Biochemist: The target is a carboxypeptidase regulatory-like domain-containing protein from Planctomycetales.

Target sequence: MSDALKATFRALPLLACMLGAAGCDSGPETAPVSGTVTFRGQPLRFGTVMFQHESGGQPAIGAIQSDGSFQLTTPGLGDGVRVGPQLVRITCFEGNDPNNSQSLGSGEPVLGRTLIPMKYSSFGGSGLTAEVKSGGEPQSFEFDLAP

Starting minibinder: SDDDEEAEEAIAILRALLYRFQQMLNFKQAQLREELQQYAYFKKALEDDPDDEEVATVLKDKKEQIFYLIRQIRNLMILQEIAREQLRELQ

In silico complex, binder last:
Amino acid sequence: MSDALKATFRALPLLACMLGAAGCDSGPETAPVSGTVTFRGQPLRFGTVMFQHESGGQPAIGAIQSDGSFQLTTPGLGDGVRVGPQLVRITCFEGNDPNNSQSLGSGEPVLGRTLIPMKYSSFGGSGLTAEVKSGGEPQSFEFDLAP
Amino acid sequence: SDDDEEAEEAIAILRALLYRFQQMLNFKQAQLREELQQYAYFKKALEDDPDDEEVATVLKDKKEQIFYLIRQIRNLMILQEIAREQLRELQ
């Protein structure tokens, strides 16, 4: 075994360990997660849902579809959400409306005002949580946002 | 040979790690950009209504998230460089 190859094998466990330090979790169980978001009795037609495991790490994210539905993925871990307790945030800004943001002719849309209460845009302020159960079964969460 | 097979296996592992690190970096950089835009939005909202405790709470949370993301991005970039260096030594 060459010296370069020996050094690589010694560094590989360190690189894997550093994935956790960088907010990546290479070992935890995940489960498929979807759901719906409503506001004032109506489906939210666009926006973003984000789950953050209470221990930190890589958050899961999903775009809200026109029927209010979303499906989450965790970048770097693939499809699904890390099992365990999650803090949740939901954003819906005018500038992210797919029907409106392209009409400005500019390169990047202006964020605009929030279309839901501002508190939902932060993990600490939203008051939204979810428990993702182990076992690999698909799970669905419904978020009915208060005015 | 055994050394050639071990080298190819290590190269494959390093390339997979580099791909995974890049996917995570792309996401965290996009998330950081979003958090900075939202921070600016809520900072203006607080200036327009300084007594809004909900906005103040959101700003505090966004600031903490921004610092956390910056640190995570820096750590991932270091891991990428380590993996790239090792890949160069094997090729």

Structural biologist: Every structure and binding outcome here is computed rather than measured.

Biochemist: Does K28Y/V58I in the binder help or hurt?

Structural biologist: It helps, in the prediction, and becomes the current lead. On the first helix, Y28 retains the lysine's hydrogen bond to target Q58 and lays its ring against Q58 and P75. On the second, V58 only grazed the target, while the longer isoleucine rests on its M118 and S122. Either could contribute by burying more surface.

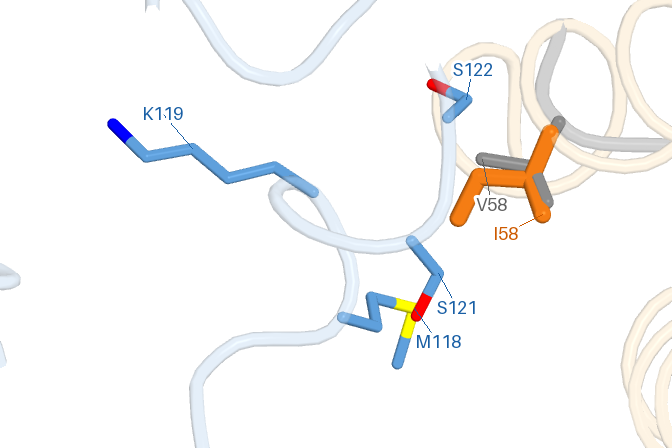
V58I beside target M118, K119, S121 and S122, with the old side chain gray, the new one orange and target residues blue. These views use one predicted model apiece and draw its polar contacts as dashes; a bond that most other predictions lack is treated as absent in the text.

Biochemist: How would binding shift if the binder took on D61P/A83G?

Structural biologist: It would likely weaken sharply, so the current lead stays. D61 made a salt bridge with target R89 and a hydrogen bond to the F123 backbone; A83 just brushed target L15. The variant has no reliable placement. Proline and glycine both tend to destabilize helices, so the second helix may suffer.

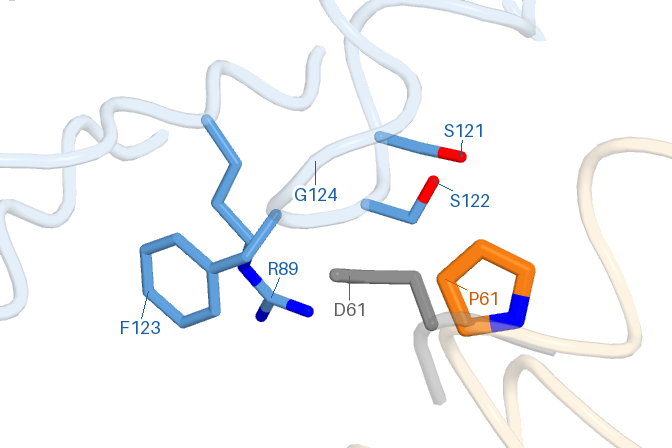
D61P with target R89 and S121 through G124.

Biochemist: Is binding impaired by L79A/I82T?

Structural biologist: No, it's predicted to be preserved, and we continue without the pair. A79 loses the leucine's contact with target L15 but still meets M18, and T82 touches L15 as isoleucine did. Large hydrophobic side chains seem dispensable on this stretch of the second helix.

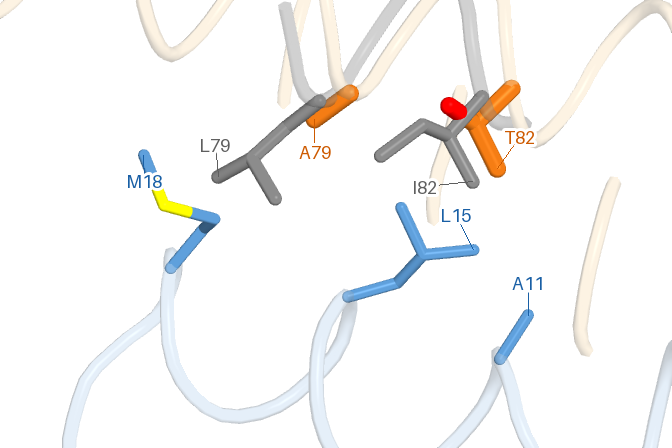
L79A/I82T with target A11, L15 and M18.

Biochemist: Give me a call on Y41F/F42L: keep, cut, or indifferent?

Structural biologist: Cut; predicted binding worsens. On the first helix, Y41 lay against target F93, L111 and R113, whereas F41 finds no lasting contact. F42 spanned target F93, M118 and S121, but leucine reaches only M118. Both lose their hold on F93, though this step cannot separate their effects.

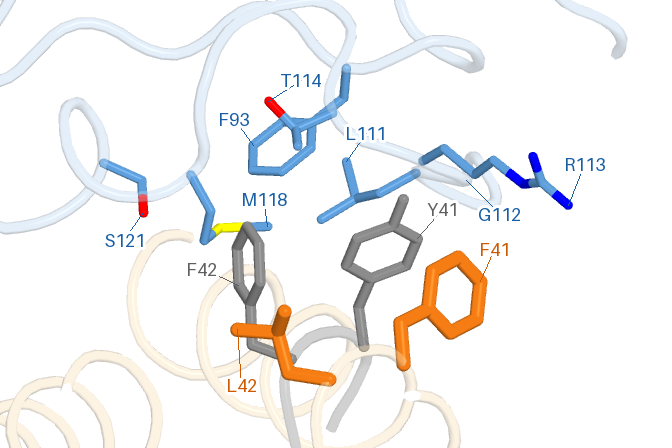
Y41F/F42L with target F93, L111 through T114, M118 and S121.

Biochemist: Does L17F/Y41F give better affinity than the current lead has?

Structural biologist: No, predicted affinity is about equal, and neither is adopted. F17, on the first helix, extends from target L15 to L12, A16 and L19 without evident benefit. With binder F42 present, F41 retains the tyrosine's packing on target F93, L111 and R113. That suggests the hydroxyl is expendable and points to F42L in the previous step.

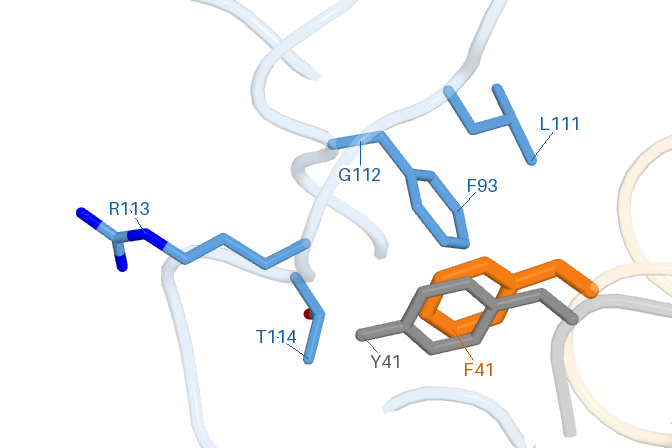
Y41F with target F93 and L111 through T114.

Biochemist: Where does the D61Y/Q65E variant land relative to the current lead?

Structural biologist: Below it in predicted binding, so it's dropped. Y61 moves onto target G124 and G125, surrendering the aspartate's bonds to R89 and the F123 backbone. E65 picks up both, where glutamine had simply leaned on F123. Apparently, supplying those bonds from a helical turn away is no equivalent.

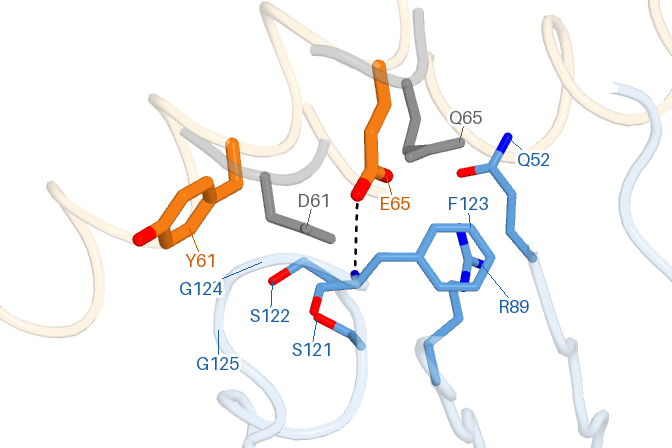
D61Y/Q65E with target Q52, R89 and S121 through G125.

Biochemist: Does F27Y/L76Y help or hurt?

Structural biologist: It's predicted to help, and becomes the current lead. Y27, on the first helix, stays on target P75 but loses the phenylalanine's contact with target I61, while binder M24 also settles onto P75. On the second helix, Y76 packs against target L19, which leucine hardly reached. Added packing may explain the gain, but neither mutation is isolated.

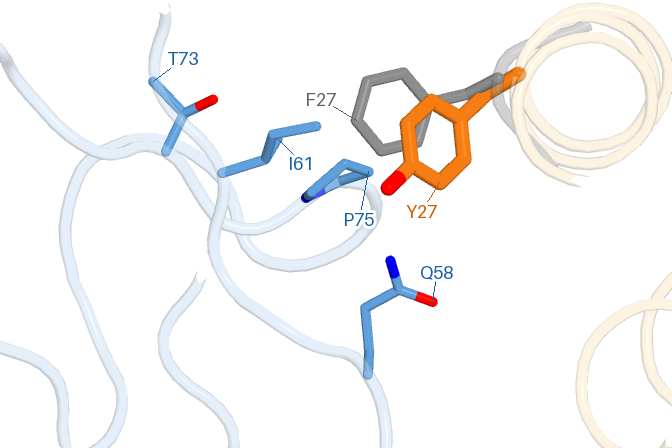
F27Y with target Q58, I61, T73 and P75.

Biochemist: What would Q38E/K62L do to binding?

Structural biologist: It would likely weaken it greatly, so we discard it. That's surprising: E38 retains the glutamine's contact with target F93 and adds a salt bridge to R89, while L62 removes a positive charge near that arginine. But binder K62 also hydrogen-bonded to the target's S121 backbone, which a leucine side chain cannot do. That loss, or the cost of partly burying a glutamate, may dominate.

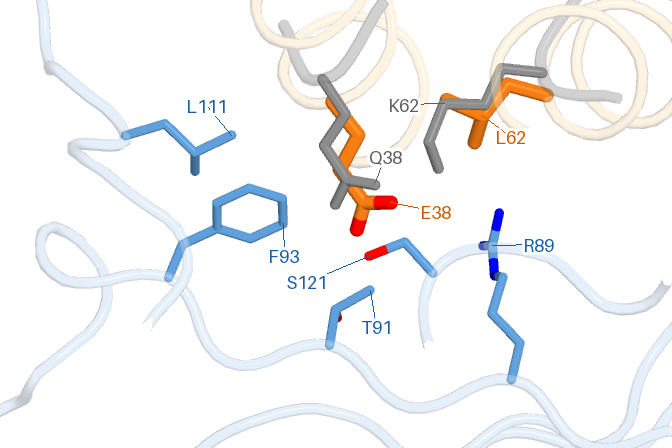
Q38E/K62L with target R89, T91, F93, L111 and S121.

Biochemist: Is binding impaired by K62A/A83V?

Structural biologist: Yes, in the model, and the current lead stands. A62 has no stable contact, again forfeiting the bond to target S121. V83 reaches target L15, which alanine didn't. Two setbacks suggest the lysine is useful despite the nearby positive charge, though each involves a second mutation.

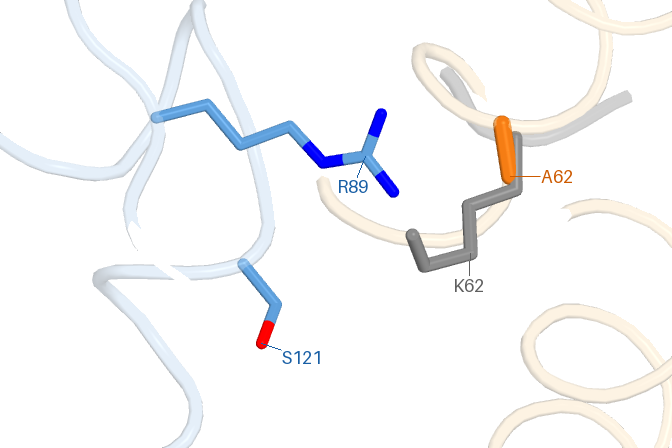
K62A with target R89 and S121.

Biochemist: Keep, cut, or indifferent on I58Y/L79M?

Structural biologist: Cut; predicted binding worsens drastically. Binder I58 sat on target M118 and S122, and L79 on target M18, but the variant cannot be placed with confidence. Since position 79 tolerated alanine, I suspect tyrosine is too bulky at 58.

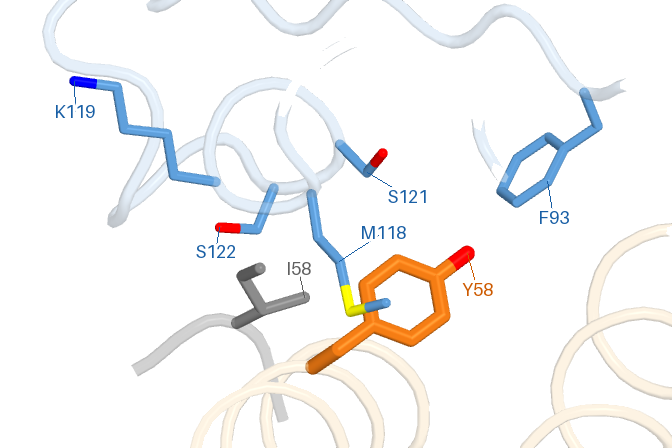
I58Y with target F93, M118, K119, S121 and S122.

Biochemist: Does Q65N/A83V improve on the current lead's affinity?

Structural biologist: No, predicted affinity is poorer, so it's set aside. Q65 skimmed target Q52, P59 and F123; the shorter asparagine skims R89 and F123. V83 only brushes target L15. These faint contacts explain little, though both new residues are poorer helix formers than the ones they replace.

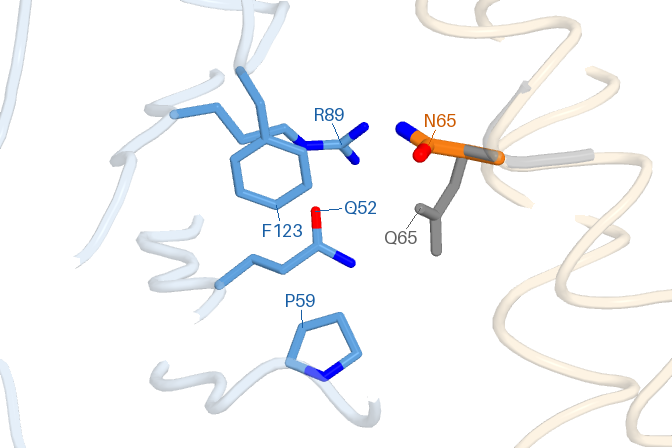
Q65N with target Q52, P59, R89 and F123.

Biochemist: Where does V55I/T57I land?

Structural biologist: Above the current lead in predicted binding, and it takes over. On the second helix, I55 packs against target M118, which valine scarcely reached. I57 lightly touches target S122, G124 and G125, where threonine grazed G125. Better cover for the hydrophobic methionine is a plausible cause, although the mutations come together.

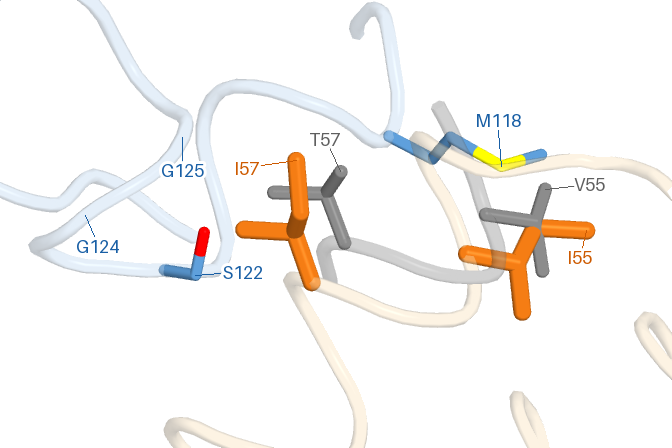
V55I/T57I with target M118, S122, G124 and G125.

Biochemist: Does E35S/D61E help or hurt?

Structural biologist: It hurts predicted binding and isn't retained. Serine removes the salt bridge from the first helix's E35 to target R89. E61 preserves the aspartate's hydrogen bonds to the target's F123 and G124 backbone, but the binder shifts and its K62 loses the bond to target S121. The missing salt bridge or the longer acid could be responsible.

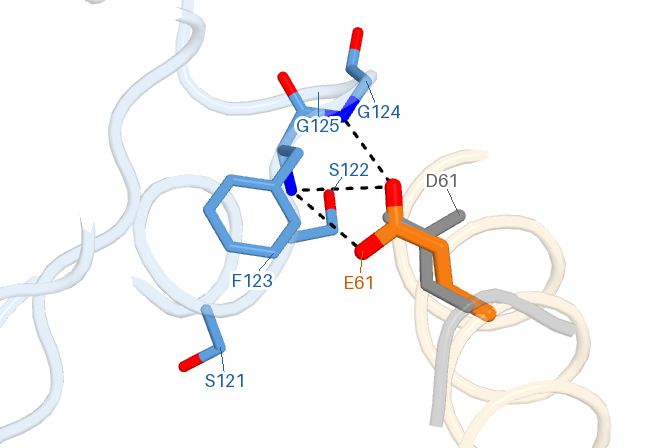
D61E with target S121 through G125.

Biochemist: How would binding shift with Y27Q/Y68H?

Structural biologist: It probably wouldn't, so the current lead remains. Q27 has only a glancing contact with target P75, where tyrosine packed. H68, on the second helix, still hydrogen-bonds to target Q58 but gives up the tyrosine's contacts with G57 and the Q58 backbone. This patch seems tolerant of smaller polar residues.

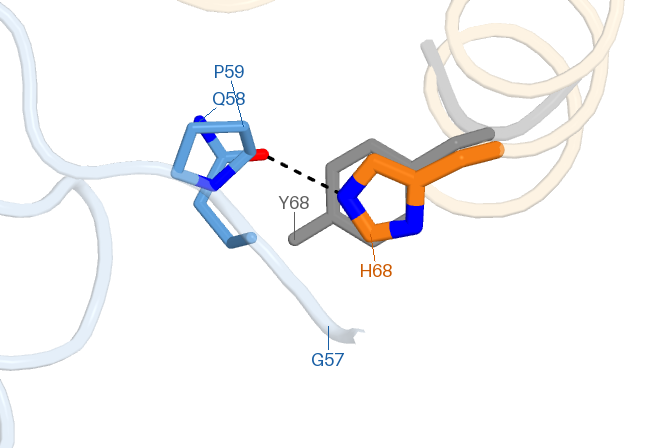
Y68H with target G57, Q58 and P59.

Biochemist: Is binding impaired by D3E/R20K?

Structural biologist: No, it's expected to hold, and we leave both out. Near the binder's N-terminus, E3 gains a hydrogen bond to target S2 and touches L5, where aspartate had no steady partner. K20 grazes target A22 instead of the arginine's G76. Both preserve charge at what seem to be peripheral sites.

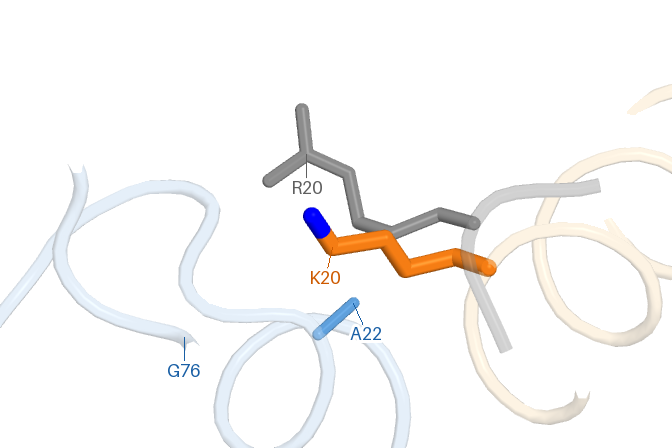
R20K with target A22 and G76.

Biochemist: What's your call on E54L/D61E?

Structural biologist: Cut; predicted binding is far worse, and the binder docks differently. Binder E54 lay against target M118 and K119, where its charge may complement the lysine; L54 ends up by target T48 and I61 through A63. E61 leaves the target's S122–G124 loop for R89, T91, F93, N96 and L111. Both D61E variants move, so even this conservative mutation is suspect.

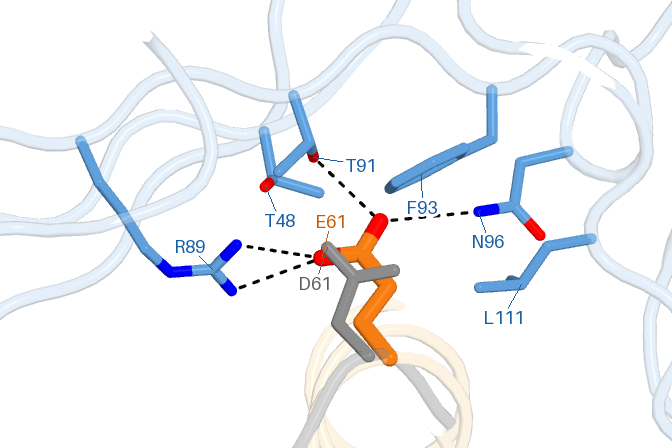
D61E with target T48, R89, T91, F93, N96 and L111, the old binder overlaid on the new pose.

Biochemist: Does I13L/F21Y give better affinity than the current lead has?

Structural biologist: No, computed affinity is about the same, and nothing carries forward. Both sit on the first helix. Neither residue at 13 engages the target consistently, while Y21 rests on target M18, which phenylalanine only brushed. Extra contact with that target helix again seems to count for little.

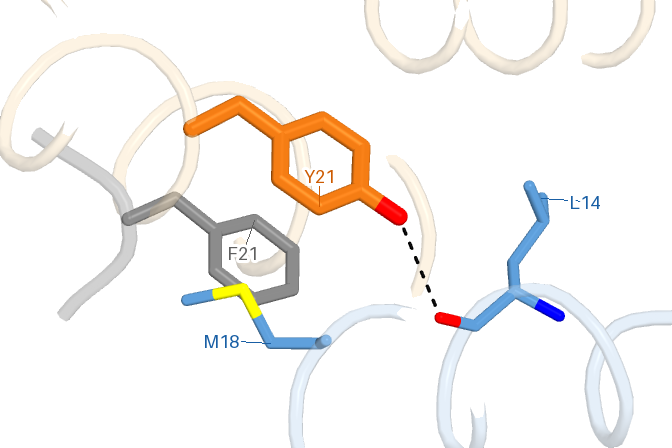
F21Y with target L14 and M18.

Biochemist: Where does Q38Y/I57L land relative to the current lead?

Structural biologist: Below it in the prediction, so it's dropped. Y38 adds target T91 to the glutamine's contacts with F93 and L111, but binder Y41 loses its hydrogen bond to the target's T114 backbone. L57 still skims target G124 and G125, though no longer S122. The added ring may disturb its neighbors' fit.

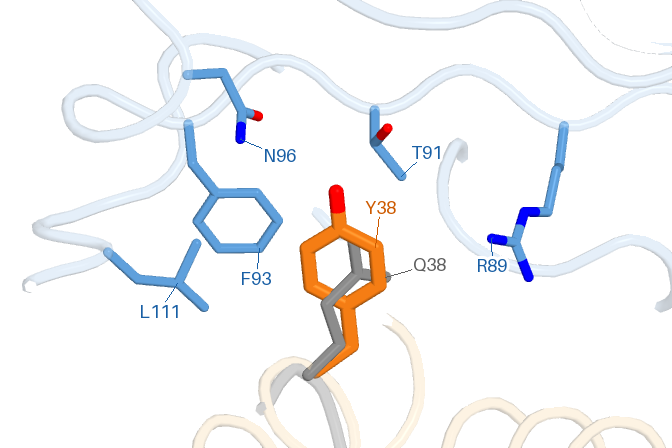
Q38Y with target R89, T91, F93, N96 and L111.

Biochemist: Does Q37R/F42L help or hurt?

Structural biologist: It hurts predicted binding badly and is rejected. On the first helix, R37 stays against target L111 but loses the glutamine's hydrogen bond to the P109 backbone. L42 again touches only target M118, abandoning F93 and S121. That repeat supports a role for the ring at 42, though Q37R may add to the damage.

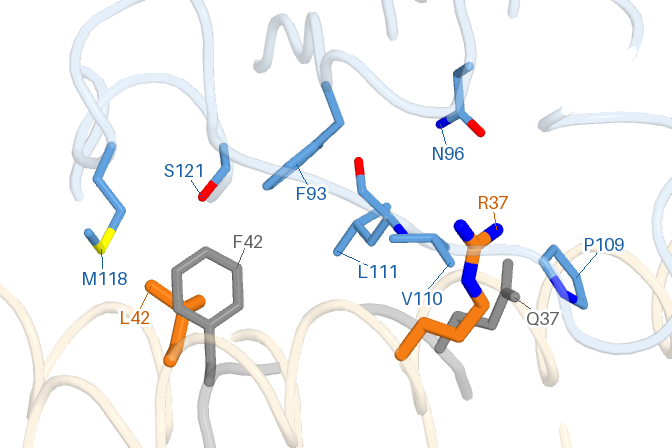
Q37R/F42L with target F93, N96, P109 through L111, M118 and S121.

Biochemist: Which design is best overall, and what does this target want?

Structural biologist: The one carrying F27Y/K28Y/V55I/T57I/V58I/L76Y, with a confidently modelled interface and far better predicted binding than the start.

Final sequence: SDDDEEAEEAIAILRALLYRFQQMLNYYQAQLREELQQYAYFKKALEDDPDDEEIAIILKDKKEQIFYLIRQIRNYMILQEIAREQLRELQ

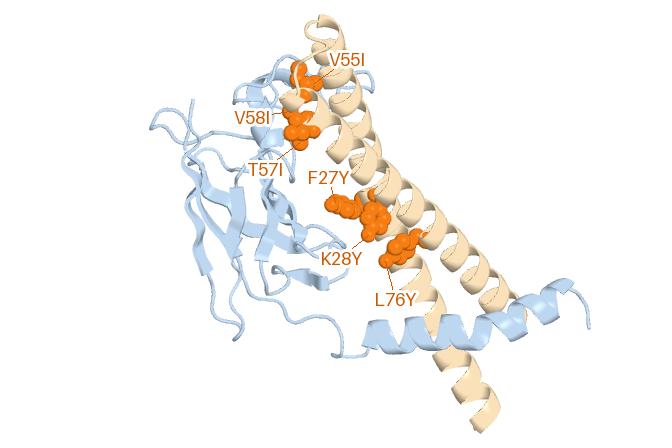
The whole final complex, with the target pale blue, the binder pale orange and side chains that differ from the start as orange spheres.

Structural biologist: Since mutations come in pairs, individual preferences are inferences. The predictions favor a hydrophobic center: aromatic rings at binder 41 and 42 against target F93, and isoleucines at 55 and 58 against target M118.

Around it they favor the binder's original polar residues: E35 paired with target R89, Q38 on F93, E54 beside K119, and Q37, D61 and K62 hydrogen-bonding to the target's backbone. Tyrosines at binder 27, 28 and 76 and isoleucine at 57 accompany gains, although the patch around target Q58 and P75 allows some variation. Packing against target L12 through M18 seems to matter less.

The predictions argue against leucine at binder 42, tyrosine at 38 or 58, replacing D61 or K62, and putting proline or glycine into the second helix. They also caution that a new salt bridge need not repay the loss of an existing hydrogen bond.